The surface this binder covers is a partly hydrophobic helical face, flanked by the target's extended N-terminus and nearby loops. The target is a heavy metal response regulator from Pseudomonadota (possibly just one domain of it), and the binder is an antibody Fv. Every structure here is computed, and every gain, loss or tie is an estimate rather than a measurement.

Target sequence: MRLELTAKEFSLLSVLARRQGEILSKTSIAEMVWDINFDSDANVVEVAIKRLRAKLDGPHEQKLLHTIRGMGYVLENRGAD

Starting Fv: VH: QVQLVQSGAEVKKPGSSVKVSCKASGGNIKKLVISWVRQAPGQGLEWMGWILGFGSFTNYAQKFQGRVIITADESSNTAYMELNSLKSEDTAVYYCAKLRENYGPRGRGGGSFYLDIWGQGTMVTVSS VL: DIVLTQTPLSLPVSLGDQASISCRSSQSLLSSDGNNKLHWYLQKPGQSPKLLIYKASNRASGVPDRFSGSGSGTDFTLKISRVEAEDLGVYFCSQNLEVVRFTFGAGTKLELK

Modelled complex:
């Protein structure tokens, strides 16, 4: 599957893929990809996740990049649904 | 440490195809990004494309789009590069290499990527 | 595409000499994250390339401190304070300002006089 990603989107995908199956908090992702600490606005993570999910799964599906409410995000293949 | 071991040299005729393997050890191919880079005799390095093993996501250099197919097989922990419609100018050593992301000293801003582990190279000769 | 121009293409030296290799980019490699996306590789005769310097000035693991990288933006330099026999080979600069599109300089061959 061909992907055209920005540097930040690729960095985000790379972090998630290295820890595939592991739920990563918004704060952890912000620190690893944007070097943003706890006191920073982490809205950039939510925007980047939305953009990356649209490229991986399409705008209305979560086959590979999942949001786990109250916990964070995980990259894993859960099959079609 | 991750190590990358490539398949042996090949001699091919024009118009045929070649498929070079790159077996990873010390790491899981599913978690790696593997790039392919070639070097014609006496020439510099030319990037061909990459694959992320998870989901088999790929990107190819414009020059090779339509002729190159990069795949990964999780069960054998091996990446493959197939180049079709070979011409004499495709004679080169083909390398696989692992992409590494490095963050700044404070972890400030990801997106610094470079090739830290390289396979030994596979010579592909295309001659009539 | 971003073009990297290396000079010189061939650099004859005696062992113990100081060597200096230049890489000039057609566009700035200084990213908004504050990092220069310029890296150096050494390819010894008969071997695959190996990472030497990443992000313009950081030595890769196991690289002796006689190697140093400097520069920012469009102009970068690799220096070897005292050339040893094991340093002979071809040096390539590389950029990936856009993460999926690597380009390489043509190489500088460091060889004995």
């Amino acid at each position: 599957m061909r992907l055209e990603l920005t540097a930040k989107e690729f960095s985000l995908l790379s972090v998630l893929a290295r820890r595939q199956g592991e739920i990563l908090s918004k704060t952890s992702i912000a620190e690893m990809v944007w070097d943003i600490n706890f006191d920073s606005d982490a809205n950039v993570v939510e925007v980047a996740i939305k953009r990356l999910r649209a490229k991986l799964d399409g705008p209305h599906e979560q086959k590979l990049l999942h949001t786990i409410r109250g916990m964070g995000y995980v990259l894993e293949n859960r099959g079609a649904d | 440490q991750v190590q990358l071991v490539q398949s042996g040299a090949e001699v091919k005729k024009p118009g045929s195809s070649v498929k070079v393997s790159c077996k990873a050890s010390g790491g899981n191919i599913k978690k790696l990004v593997i790039s392919w880079v070639r070097q014609a005799p006496g020439q510099g390095l030319e990037w061909m494309g990459w694959i992320l093993g998870f989901g088999s996501f790929t990107n190819y250099a414009q020059k090779f789009q339509g002729r190159v197919i990069i795949t990964a097989d999780e069960s054998s922990n091996t990446a493959y590069m197939e180049l079709n419609s070979l011409k004499s100018e495709d004679t080169a050593v083909y390398y696989c290499a692992k992409l590494r992301e490095n963050y700044g000293p404070r972890g400030r801003g990801g997106g610094s990527f470079y090739l830290d582990i390289w396979g030994q190279g596979t010579m592909v000769t295309v001659s009539s | 595409d971003i073009v990297l121009t290396q000079t010189p293409l061939s650099l004859p030296v005696s062992l113990g000499d100081q060597a200096s290799i230049s890489c000039r980019s057609s566009q700035s490699l200084l990213s908004s994250d504050g990092n220069n996306k310029l890296h150096w590789y050494l390819q010894k005769p008969g071997q695959s390339p190996k990472l030497l310097i990443y992000k313009a000035s950081n030595r890769a693991s196991g690289v002796p401190d006689r190697f140093s990288g400097s520069g920012s933006g469009t102009d970068f330099t690799l220096k070897i304070s005292r050339v040893e026999a094991e340093d002979l080979g071809v040096y390539f600069c590389s950029q990936n300002l856009e993460v999926v599109r690597f380009t390489f300089g043509a190489g500088t061959k460091l060889e004995l006089k």

H: and L: mark the binder's heavy and light chains, and unprefixed residues belong to the target. Numbering is sequential along each chain. Each mutant is built on the running best and compared with it.

The first mutant combines H:Lys31→Arg with H:Phe54→Tyr. The lysine in CDR-H1 grazes Ala17, Arg18 and Gln20, while the phenylalanine in CDR-H2 rests against Gln20, Leu64, Leu75 and Glu76. On this prediction, the pair would make binding weaker. The arginine hydrogen-bonds to the Arg18 backbone and the tyrosine to the Asn77 backbone, but the ring leaves Leu64 and Glu76, and H:Asn59 loses its bond to Glu4. The new polar contacts may not repay what is disturbed.

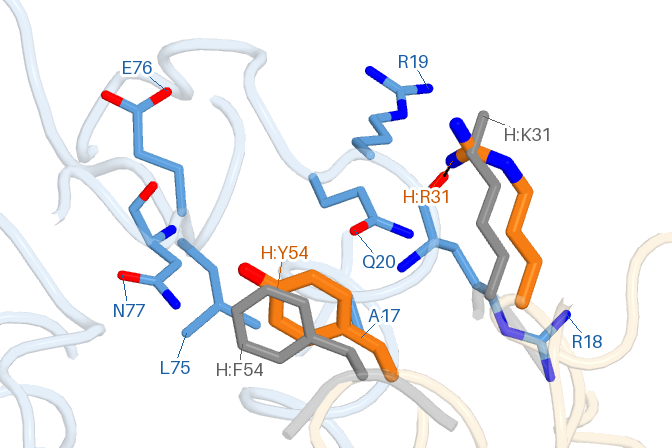
H:Lys31→Arg and H:Phe54→Tyr near Ala17, Arg18, Gln20 and Leu75, with old side chains gray, new ones orange and target residues blue. Dashes in these pictures mark polar contacts in a single prediction; the discussion ignores those that don't recur across predictions.

Next come H:Thr58→Met and H:Phe113→Tyr. The threonine pairs backbone to backbone with Met1 and Leu3, and the phenylalanine in CDR-H3 lies on Phe10 and Ser11. Re: these replacements, the binder is predicted to hold the target more tightly, and both are kept. Methionine preserves the pairing and adds packing on Met1 and Arg2, while tyrosine keeps the ring contacts and hydrogen-bonds to Ser11. Each adds to an existing interaction, which plausibly outweighs the loss of the salt bridge from H:Arg106 to Asp35.

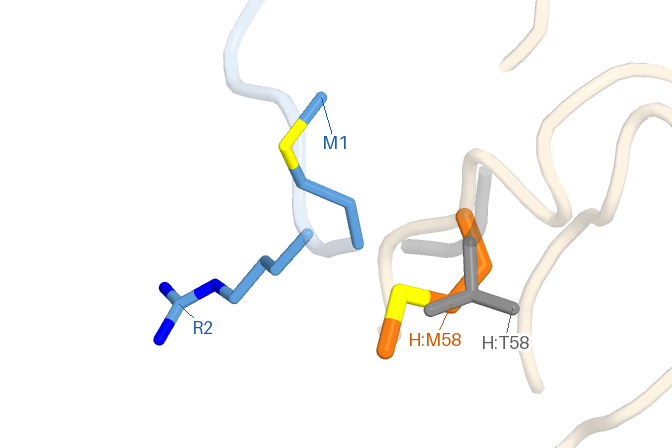
H:Thr58→Met beside Met1 and Arg2.

H:Leu52→Ala is tried with H:Phe54→Tyr. The leucine covers Leu13 and Ala17 on the helix, next to the phenylalanine's patch around Leu64 and Leu75. The computed outcome for engagement of the target is a large loss. No reliable pose emerges, so there are no new contacts to read. The earlier mutant with this tyrosine suffered less, so I suspect that alanine leaves a hydrophobic gap over the helix.

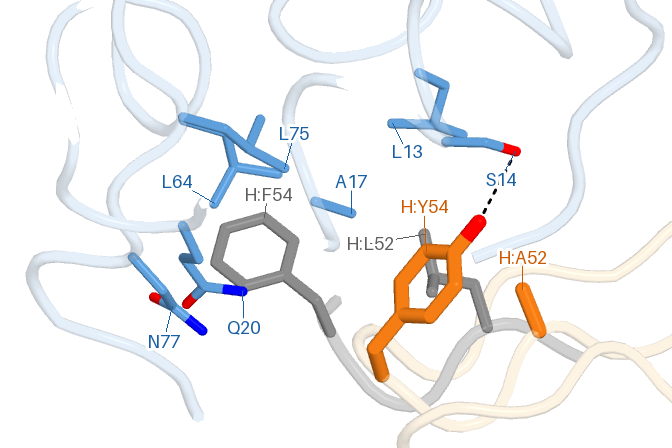
H:Leu52→Ala and H:Phe54→Tyr with Leu13, Ala17, Gln20, Leu64 and Leu75.

H:Gly111→Ile puts a side chain at a CDR-H3 position with no steady target contact. On this prediction, it would make binding stronger, and it joins the running best. The isoleucine only brushes Ser11, Val15, Met32 and Val33, but H:Gly109 gains a backbone hydrogen bond to Asp35 and H:Tyr113 gains a hydrogen bond to Ser14. This is a lone replacement, so it earns the credit. A β-branched residue may steady the glycine-rich loop and position its neighbours.

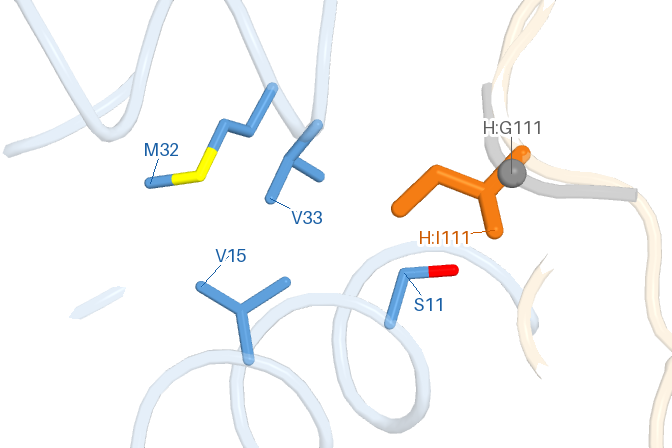
H:Gly111→Ile near Ser11, Val15, Met32 and Val33.

Another mutant pairs H:Phe54→Trp with H:Phe57→Met. The first ring now reaches Asn77 as well as its original patch, and the second lies against Met1, Leu3, Leu56 and Leu64. The modelled binder holds the target more loosely. Tryptophan hydrogen-bonds to Gln20 but gives up Asn77, and H:Lys30 loses its own backbone bond to Gln20. Methionine settles on Leu3, Leu13 and Leu56. The larger ring may be crowding the Gln20 region, though either replacement could be responsible.

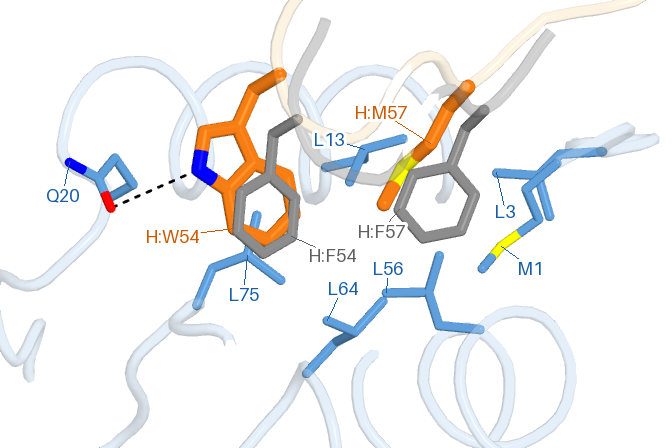
H:Phe54→Trp and H:Phe57→Met among Leu3, Leu13, Gln20, Leu56, Leu64 and Leu75.

Now take H:Asn59→Phe with H:Gly109→Ala. The asparagine sits against Arg2 and Leu3 and hydrogen-bonds to Glu4 and the Leu3 backbone. The glycine makes the backbone bond to Asp35. The predicted outcome for engagement is a large loss. Phenylalanine merely leans on Glu4, alanine hardly reaches Asp35, and H:Tyr113 loses its bond to Ser14. A phenyl ring cannot supply an amide's hydrogen bonds, and the loop may need glycine's freedom to meet Asp35.

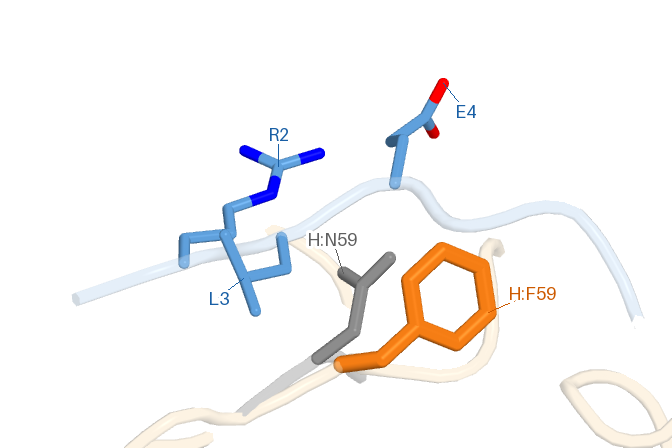
H:Asn59→Phe beside Arg2, Leu3 and Glu4.

H:Gly55→Arg and H:Gly109→Pro replace a glycine that skims Met1 and the one that bonds to Asp35. On this prediction, they would make binding weaker. Arginine lies on Leu64 and proline on Asp35, but the backbone bond disappears, as does the bond from H:Tyr113 to Ser14. Proline has no amide hydrogen and restricts the backbone. Since the alanine mutant loses the same bonds, loop shape is a plausible common cause.

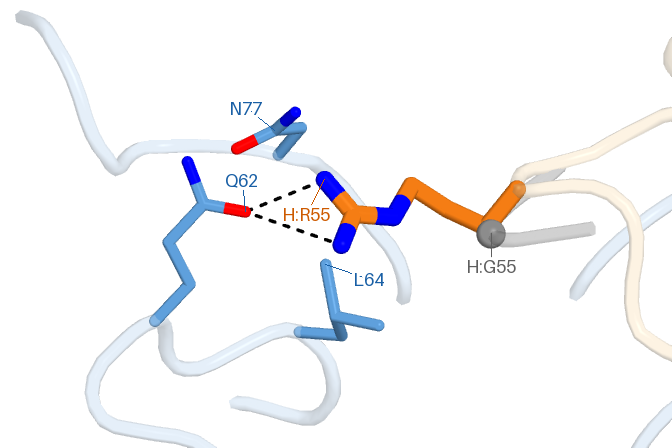
H:Gly55→Arg near Gln62, Leu64 and Asn77.

H:Lys31→His comes with H:Ile111→Val. Both old residues make only light contact, the lysine around Arg18 and the isoleucine around Val15 and Met32. Re: this pair, the binder is expected to hold the target more loosely. Histidine bonds to the Ala17 backbone and valine makes a backbone bond with Met32, yet H:Tyr113 loses its bond to Ser11. Valine is also β-branched, so if it is the cause, isoleucine's extra reach presumably matters too.

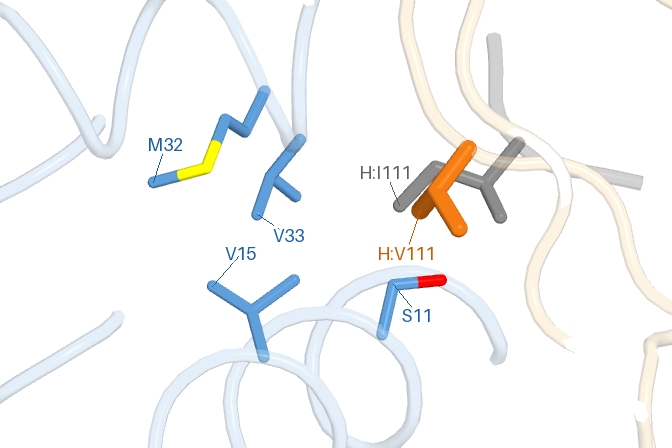
H:Ile111→Val near Ser11, Val15, Met32 and Val33.

H:Gly107→Tyr and L:Val100→Pro change both CDR3 loops. The glycine just grazes Glu31, and the valine sits on Phe10. The computed outcome for engagement is an improvement, and both are carried forward. Tyrosine packs against Met32, whose flexible, sulfur-bearing side chain suits an aromatic partner. Proline keeps the Phe10 contact and may stiffen CDR-L3. Either could supply the gain.

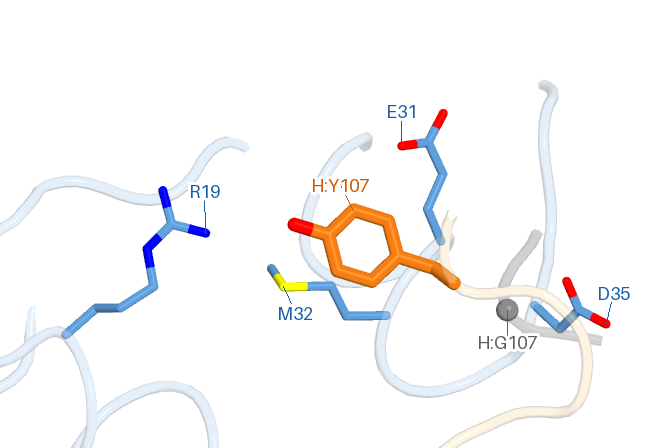
H:Gly107→Tyr near Arg19, Glu31, Met32 and Asp35.

Then there is H:Ile111→Pro with L:Arg101→Leu. The isoleucine by now rests on Met32, and the arginine forms a salt bridge with Glu4. On this prediction, the pair would make binding weaker. Proline only brushes Met32 and Val33, leucine finds no steady partner, and the bond from H:Tyr113 to Ser14 goes. Leaving Glu4 without its countercharge is a likely cost, and a shifted CDR-H3 may be another.

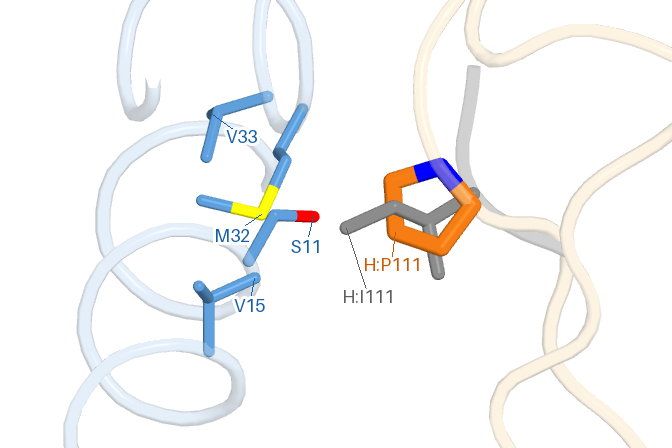
H:Ile111→Pro near Ser11, Val15, Met32 and Val33.

L:Ser31→Asp changes a CDR-L1 residue with no steady target contact. The binder is predicted to hold the target about as well as the running best, and the serine stays. Aspartate makes no steady contact either, so the new charge probably just faces solvent.

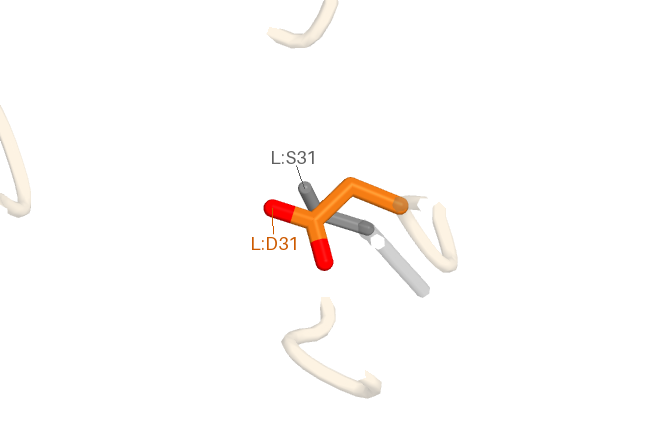
L:Ser31→Asp, with no target residue close enough to draw.

H:Tyr113→Glu is paired with L:Pro100→Phe. Both old residues lie on Phe10, and the tyrosine also hydrogen-bonds to Ser11 and Ser14. The predicted outcome for engagement is a large loss. The model cannot place this binder confidently, so any explanation rests on chemistry alone. Glutamate would put a charge where a ring covers Phe10, and phenylalanine may be too bulky for proline's space.

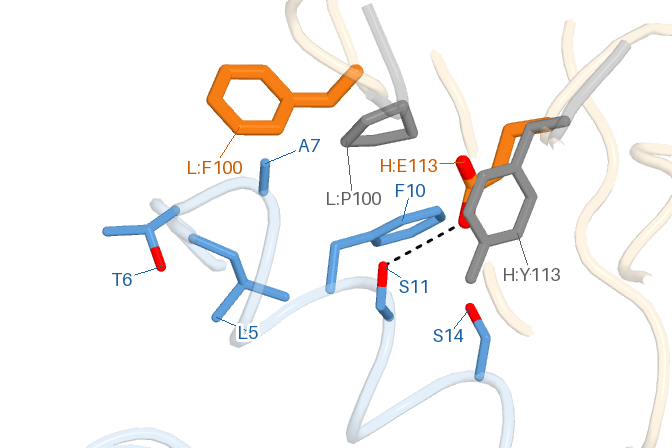
H:Tyr113→Glu and L:Pro100→Phe near Ala7, Phe10, Ser11 and Ser14.

H:Met58→Thr and L:Pro100→Val restore two starting residues. The methionine packs on Met1 and Arg2 alongside its backbone pairing, and the proline touches Phe10. On this prediction, going back would make binding weaker. Valine still touches Phe10 and threonine keeps the pairing, but the packing on Met1 and Arg2 is gone. H:Asn59 also loses Arg2, and H:Trp50 loses Leu5. That points toward methionine helping to seat the N-terminus, though proline may contribute too.

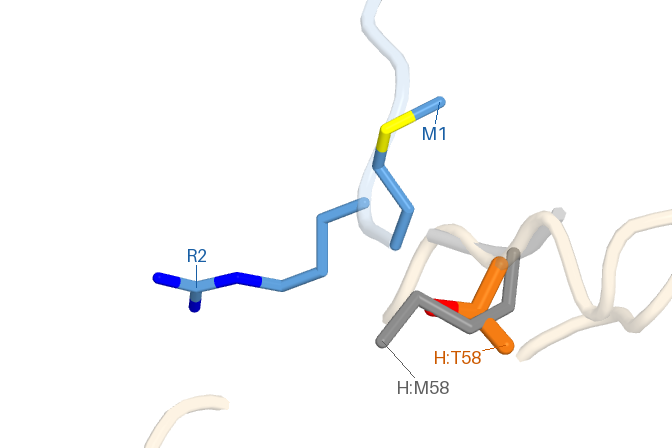
H:Met58→Thr beside Met1 and Arg2.

H:Phe57→Ile arrives with L:Leu97→Ile. The phenylalanine contacts Met1, Leu3, Leu56 and Leu64, while the leucine only skims Ala7. Re: these replacements, the modelled binder holds the target more tightly, and both stay. H:Ile57 nestles among Leu3, Leu13 and Leu56, H:Tyr60 picks up Arg2, and L:Ile97 still only skims Ala7. A compact, branched side chain may suit this leucine cluster. However, methionine reaches the same leucines in a mutant that fares worse, so those contacts alone do not explain the gain.

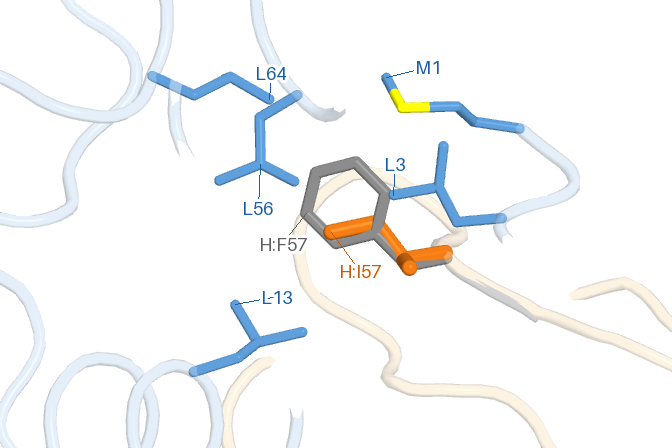
H:Phe57→Ile among Met1, Leu3, Leu13, Leu56 and Leu64.

H:Leu52→Tyr is combined with H:Arg106→Ile. The leucine covers Leu13 and Ala17, and the arginine now just grazes Glu31. The computed outcome for engagement is a large loss. Tyrosine keeps the leucine's partners and adds Ser14, but H:Tyr113 stops packing on Ser14 and H:Phe54 comes off Glu76. The isoleucine has no steady contact. With alanine also appearing in a large loss, I read H:52 as a snug site where size matters, although neither replacement is tested alone.

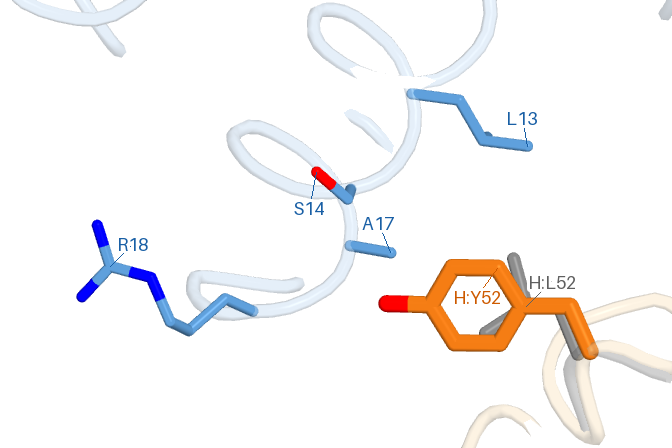
H:Leu52→Tyr beside Leu13, Ser14, Ala17 and Arg18.

The best design overall carries H:Phe57→Ile, H:Thr58→Met, H:Gly107→Tyr, H:Gly111→Ile, H:Phe113→Tyr, L:Leu97→Ile and L:Val100→Pro. It is predicted to bind far better than the start, with a confidently modelled interface.

Final Fv: VH: QVQLVQSGAEVKKPGSSVKVSCKASGGNIKKLVISWVRQAPGQGLEWMGWILGFGSIMNYAQKFQGRVIITADESSNTAYMELNSLKSEDTAVYYCAKLRENYGPRYRGGISYYLDIWGQGTMVTVSS VL: DIVLTQTPLSLPVSLGDQASISCRSSQSLLSSDGNNKLHWYLQKPGQSPKLLIYKASNRASGVPDRFSGSGSGTDFTLKISRVEAEDLGVYFCSQNIEVPRFTFGAGTKLELK

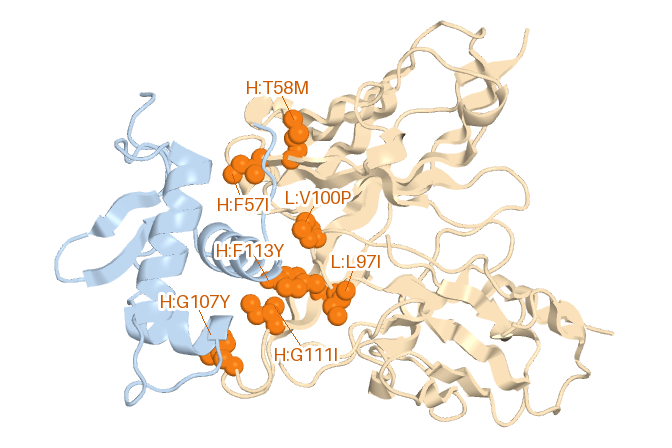
The whole final complex, with the target pale blue, the binder pale orange and side chains that differ from the start as orange spheres.

For this target, the predictions favor a hydrophobic enclosure around Phe10, built from H:Val33, H:Trp50, H:Leu99, L:Val99, L:Pro100 and H:Tyr113, whose hydroxyl-bearing ring also engages Ser11 and Ser14. In CDR-H2, they favor a medium aliphatic residue at H:52 over Leu13 and Ala17, a plain phenyl ring at H:54 against Leu64 and Leu75, and isoleucine at H:57 in the leucine cluster.

Along the N-terminus, they favor backbone pairing through H:56 and H:58, a long nonpolar side chain at H:58, a hydrogen-bonding amide at H:59 and a positive charge at L:101 facing Glu4. In CDR-H3, they favor an aromatic at H:107 against Met32, glycine at H:109 beside Asp35, and isoleucine at H:111.

The changes to avoid are resizing H:52, enlarging H:54, putting charge or extra bulk against Phe10, removing Glu4's polar partners, and gaining a peripheral hydrogen bond at the cost of established contacts. Most of these preferences come from paired replacements, so they are firmer for the combinations than for any single position.